The target is DNA-deoxyinosine glycosylase from Paenibacillus.

Target sequence: MRVQSFKPVIHETCRILILGSMPGVKSLQEHQYYAHPRNHFWPILYGLFDKTPVSDYEQRLQFAQSKGFGLWDVLGECEREGSLDTNIQHAVPNDFAGLQVTYPQIHHFFFNGAKAYELFMRHCASQVSLEHVTLHKLPSTSPANTASLASKLEQWRTELQSVSMHSHFDME

Starting minibinder sequence: MNQMEKLEFIDEKLVSMIDYLKAKKEVSNGEDREEAKKALSFVISMYQFFEDNMTDPKVVDAYVKLLQ

All structures and binding outcomes here are computed predictions, and none has been measured.

In the binder's first helix, V15 rests against the target's R38. Is V15S good or bad for binding?

Result: Bad, by prediction, so the starting design remains the current lead. Serine still touches R38, but the binder's E8 loses its salt bridge to target K26. A small polar side chain probably covers the arginine's hydrocarbon stem less well.

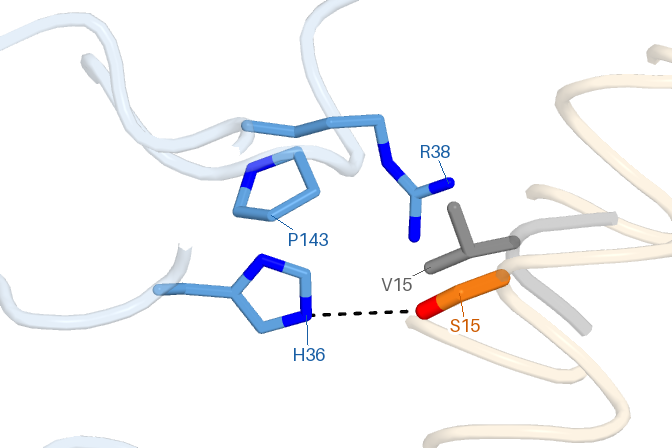
V15S is shown with the old side chain in gray, the new one in orange, and target H36, R38 and P143 in blue. Only one of the repeated predictions is pictured each time, with dashes for its possible hydrogen bonds; some don't hold up in repeat predictions, and the text doesn't count them.

One helical turn away, the binder's D11 hydrogen-bonds to target H36. What is the net effect of D11A?

Result: A large net loss in predicted binding. The candidate cannot be placed reliably on the target, suggesting that this position needs a polar group able to anchor the helix.

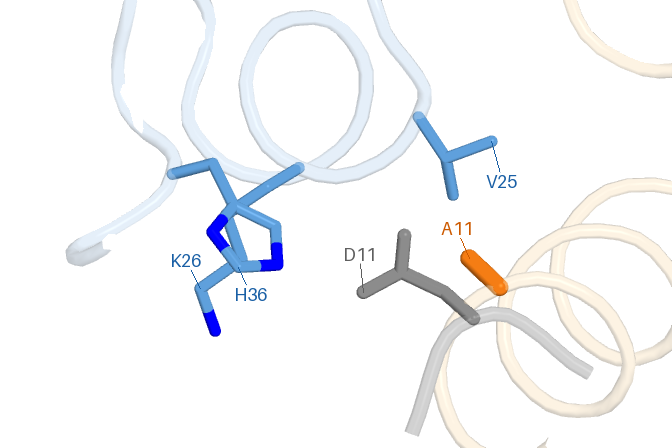
D11A is shown with target V25, K26 and H36.

Back at the valine beside target R38, how does V15Q affect the thermodynamic favourability of binding?

Result: It is essentially unaffected in the model, and valine stays. Glutamine lies against R38 and hydrogen-bonds to both it and target H36. Those bonds may only repay the cost of taking the amide out of water.

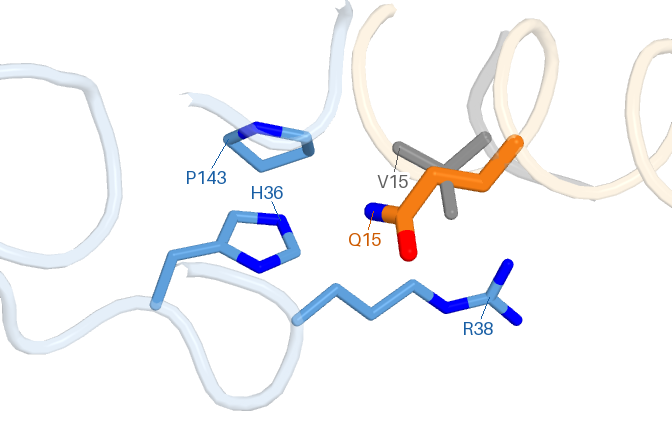
V15Q appears beside target H36, R38 and P143.

The binder's E8, also in the first helix, forms a salt bridge with target K26 and a hydrogen bond with target Q29. Is the E8M candidate a stronger binder than the current lead, or a weaker one?

Result: Neither; it is predicted to bind about equally and is set aside. Methionine lies against target V25, K26 and Q29, so nonpolar contact seems able to stand in for the polar bonds.

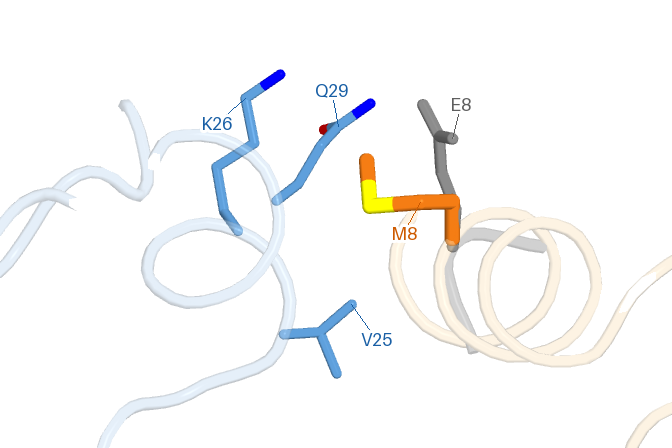
E8M is drawn with target V25, K26 and Q29.

In the binder's second helix, F50 leans on target V25. Does F50Q help or hurt binding?

Result: Neither, according to the prediction, and F50 stays. Glutamine finds no lasting partner, while other contacts rearrange and the binder's D11 now meets V25. These adjustments may make up for the missing ring.

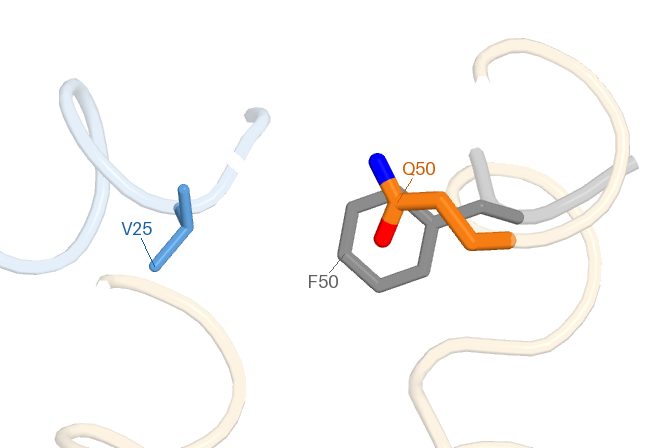
F50Q is shown next to target V25.

On the same helix, Q48 only grazes target A144. What is the net effect of altering the current lead with Q48E?

Result: A net gain in predicted binding, and this candidate becomes the current lead. Glutamate also just grazes A144, but the binder's D52 gains a salt bridge to target K115, and its K22 settles against target T146. The benefit therefore looks indirect.

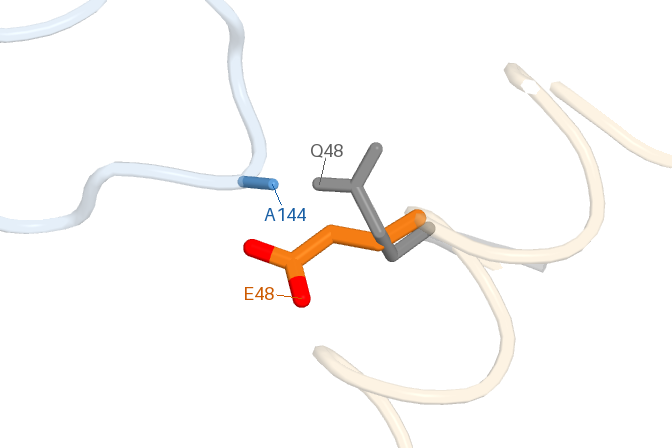
Q48E appears with target A144.

The binder's K22, in the first helix, touches target T146 and hydrogen-bonds to its backbone. How does the favourability of binding respond to K22T?

Result: It goes up in the model, and K22T joins Q48E in the current lead. Threonine hardly reaches T146, while binder V15 gains contact with target P143 and binder T55 with target M1. A shorter side chain may let the binder seat itself better.

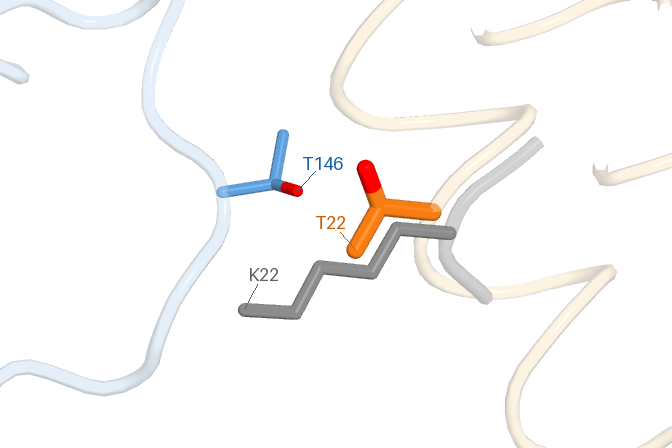
K22T is drawn beside target T146.

Nearby in the first helix, I18 brushes target P143 and T146. Which better describes the I18M candidate, a stronger binder or a weaker one?

Result: Neither; computed binding is about the same, and I18 stays. Methionine presses against target P143 and A144, but binder V15 loses its contact with P143. One contact appears to be traded for another.

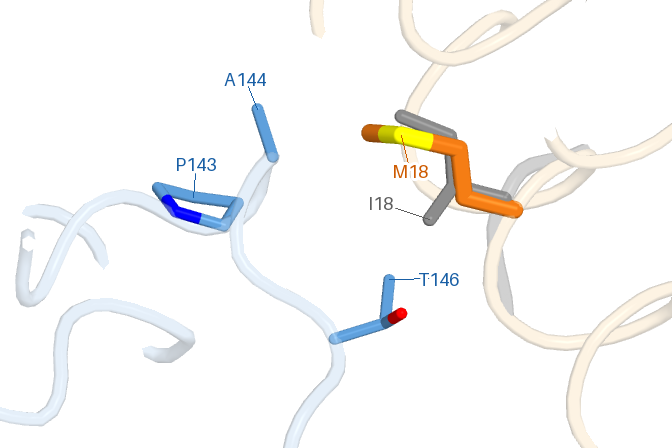
I18M is shown with target P143, A144 and T146.

I18L moves the branch point of that same lightly engaged isoleucine. Is it good or bad for binding?

Result: Neither good nor bad in the prediction, so it is not kept. Leucine only skims target P143, A144 and T146. Binder V15 again loses P143, which may offset several contacts gained by the second helix.

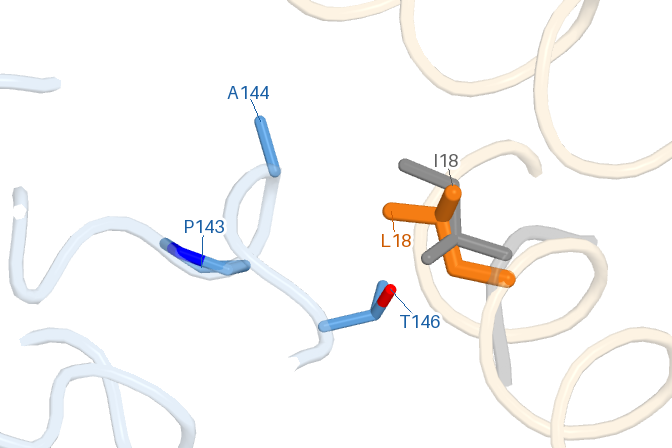
I18L appears beside target P143, A144 and T146.

The binder's D19, in the first helix, makes a salt bridge with target R38. What does D19Q do to binding overall?

Result: No net effect is predicted, and D19 stays. Glutamine remains against R38 and hydrogen-bonds to it, suggesting that a neutral acceptor serves this arginine about as well as a negative charge.

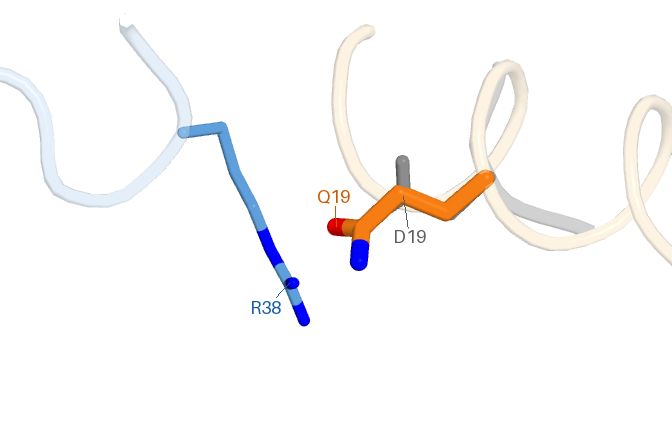
D19Q is drawn with target R38.

E8D shortens the binder glutamate that pairs with target K26 and hydrogen-bonds to target Q29. How is the favourability of binding affected?

Result: It is predicted to go down, so the mutation is dropped. Aspartate keeps the salt bridge and touches Q29, but loses the hydrogen bond. Holding a charged group at the interface with fewer partners may be costly, and aspartate also suits helices less well.

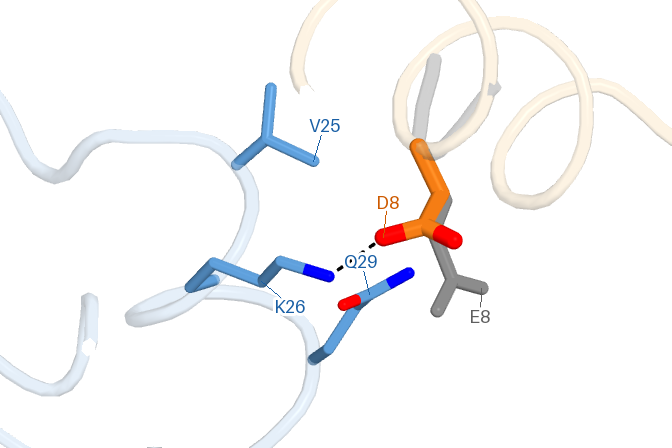
E8D is shown beside target V25, K26 and Q29.

In the current lead, D11 touches target V25 and hydrogen-bonds to target H36. Does D11E make a stronger binder or a weaker one?

Result: A stronger one, as modelled, and D11E is carried forward. Glutamate lies against V25 and H36 and hydrogen-bonds to the backbone of target K26. Its extra methylene probably brings the carboxylate within reach of that backbone NH.

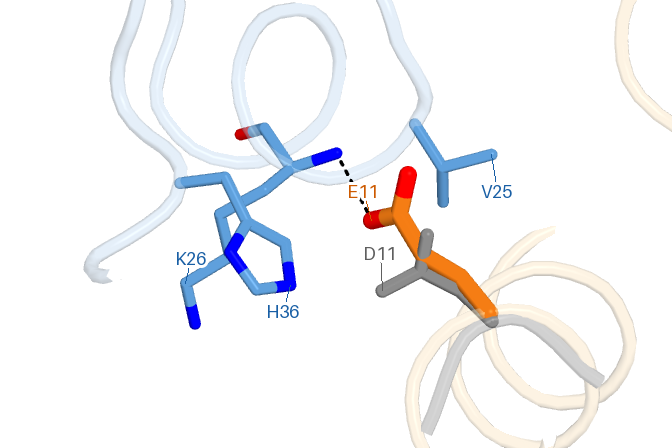
D11E appears with target V25, K26 and H36.

The binder's L7, in the first helix, nestles against target M1 and V25. Is L7Y good or bad for binding?

Result: Very bad, by prediction, and L7 stays. No dependable bound arrangement emerges. Tyrosine's rigid ring and hydroxyl probably fit poorly into a nonpolar spot that suits leucine.

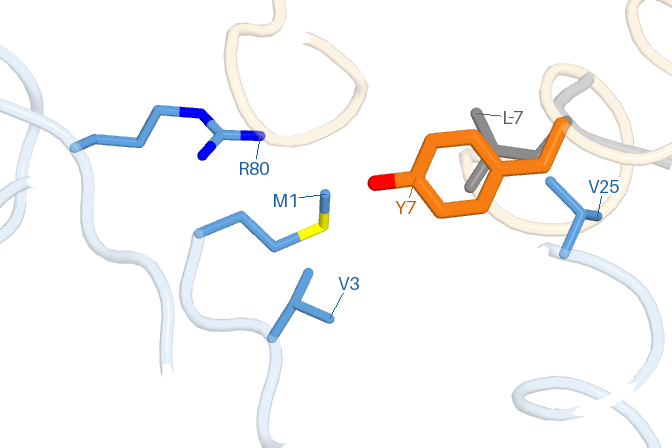
L7Y is drawn with target M1, V3, V25 and R80.

The binder's E11 now touches target V25 and H36 and bonds to the K26 backbone. What is the net effect of E11Y?

Result: A large net loss in computed binding, so E11 stays. As with alanine here, the model finds no convincing placement. The site seems to need a slender hydrogen-bond acceptor, a role that neither a methyl group nor a bulky phenol fills.

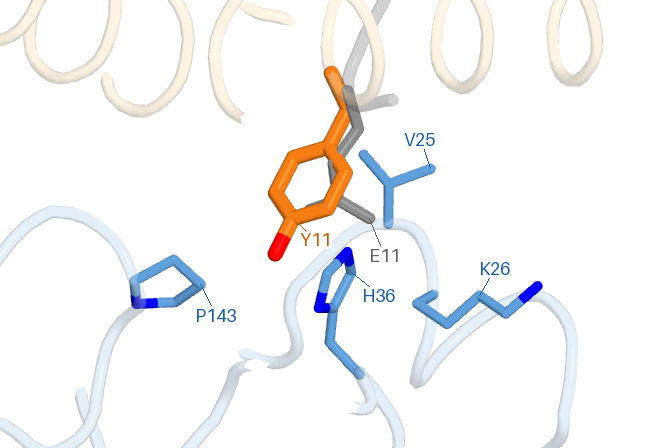
E11Y is shown with target V25, K26, H36 and P143.

In the current lead's second helix, E51 makes only glancing contact with target K115. How does reversing its charge with E51R affect the favourability of binding?

Result: It is about unchanged in the prediction, and E51 stays. Arginine hydrogen-bonds to the backbone of target M22, and binder E12 gains a bond to target H36. The cost of ordering a long side chain near a lysine's like charge may cancel these gains.

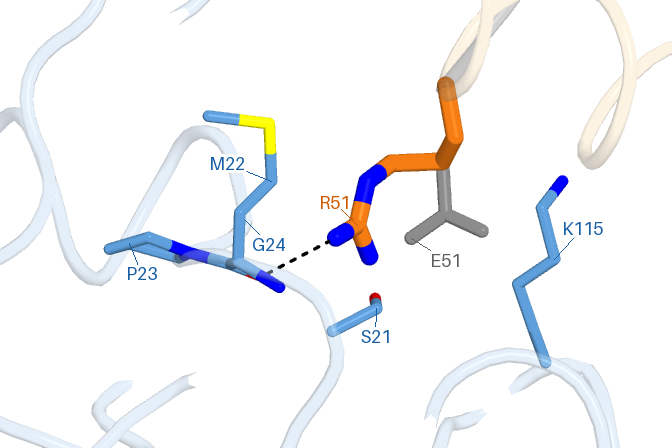
E51R appears with target S21, M22, P23, G24 and K115.

L7P replaces the binder leucine that sits against target M1 and V25. Is this candidate a stronger or a weaker binder than the current lead?

Result: A far weaker one, as predicted, and it is discarded. Proline touches only V25, the binder shifts, and its Q3 and T55 both lose hold of M1. Proline lacks leucine's reach and a backbone NH, so it probably disturbs both packing and helix.

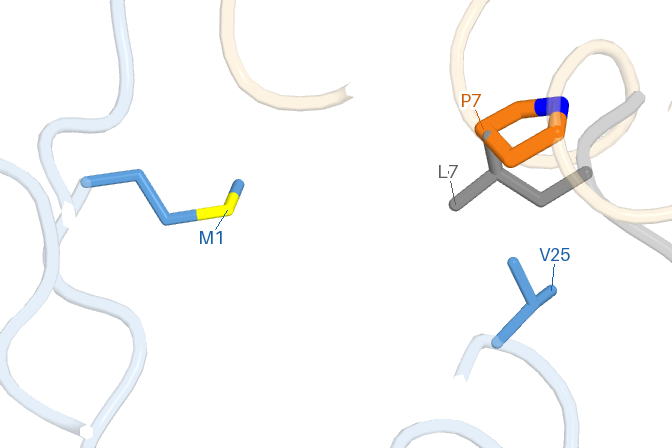
L7P is drawn beside target M1 and V25.

Returning to the binder glutamate that grazes target K115, is E51I good or bad for binding?

Result: Bad, in the model, and the current lead stands. Isoleucine makes only faint contact with target V25. Since glutamate and arginine fare alike, this position may prefer a long polar side chain of either charge to a branched nonpolar one.

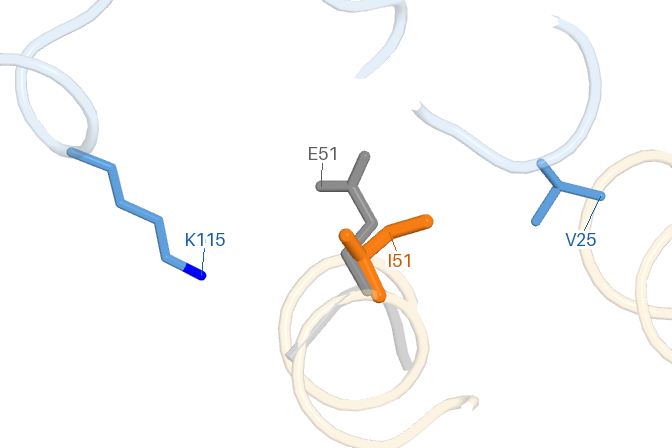
E51I is shown with target V25 and K115.

In the current lead, E8 touches and hydrogen-bonds to target Q29 but no longer forms a salt bridge with target K26. What is the net effect of E8V?

Result: A net gain in predicted binding, and E8V is kept. Valine only brushes target V25 and Q29, so contacts do not explain the gain. With methionine neutral and aspartate worse in earlier backgrounds, a compact, uncharged side chain may simply be easiest to accommodate.

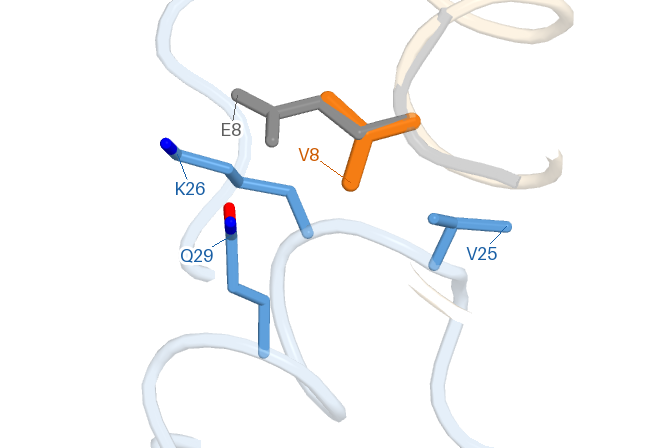
E8V appears beside target V25, K26 and Q29.

In the loop after the binder's second helix, D56 forms a salt bridge with target R80. How does D56N affect the favourability of binding?

Result: It is predicted to stay about the same, and D56 remains. Asparagine gives up R80 and lightly touches target N87. The salt bridge may contribute little, as is common when water competes for both charges.

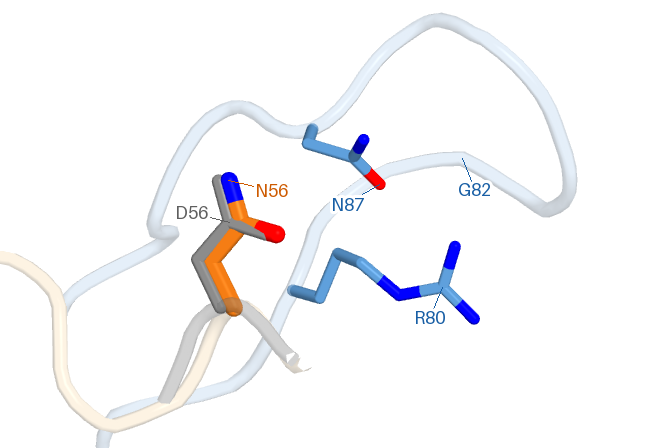
D56N is drawn with target R80, G82 and N87.

The best design overall carries E8V, D11E, K22T and Q48E. It is predicted to bind far better than the start, with a confidently modelled interface.

Final sequence: MNQMEKLVFIEEKLVSMIDYLTAKKEVSNGEDREEAKKALSFVISMYEFFEDNMTDPKVVDAYVKLLQ

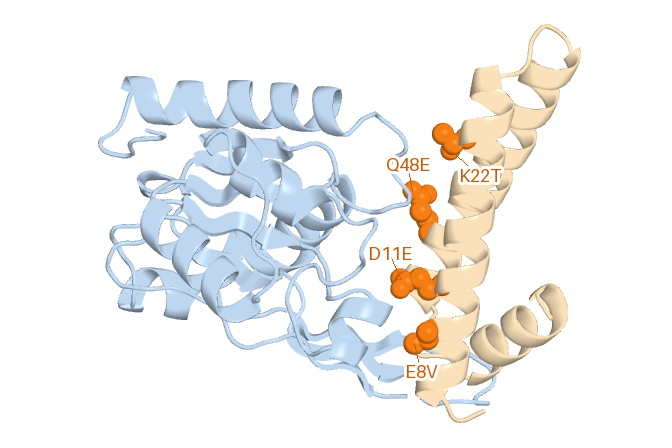
The final complex has the target in pale blue and the binder in pale orange, with side chains that differ from the start as orange spheres.

Against this target, the predictions favor a first helix anchored at binder positions 7 and 11. Leucine at 7 covers target M1 and V25, while glutamate at 11 lies along target V25 and H36 and reaches the K26 backbone. Further along, valine or glutamine at binder position 15 and aspartate or glutamine at 19 suit target R38. Compact, uncharged residues do best at 8 and 22, namely valine and threonine, even though they make fewer direct contacts.

Beyond that helix, the predictions favor glutamate at binder position 48 and a long polar residue at 51. In the final model, binder Y47 meets target A144, binder D52 pairs with target K115, and binder T55 bonds backbone to backbone with target M1, though no candidate tests these three directly. Binder positions 18, 50 and 56 tolerate the mutations tried.

The predictions argue most strongly against tyrosine or proline at 7 and alanine or tyrosine at 11, and also against aspartate at 8, serine at 15 and isoleucine at 51. Extra hydrogen bonds alone do not ensure better predicted binding, which appears to depend more on side chains of suitable length and shape around target M1, V25 and H36.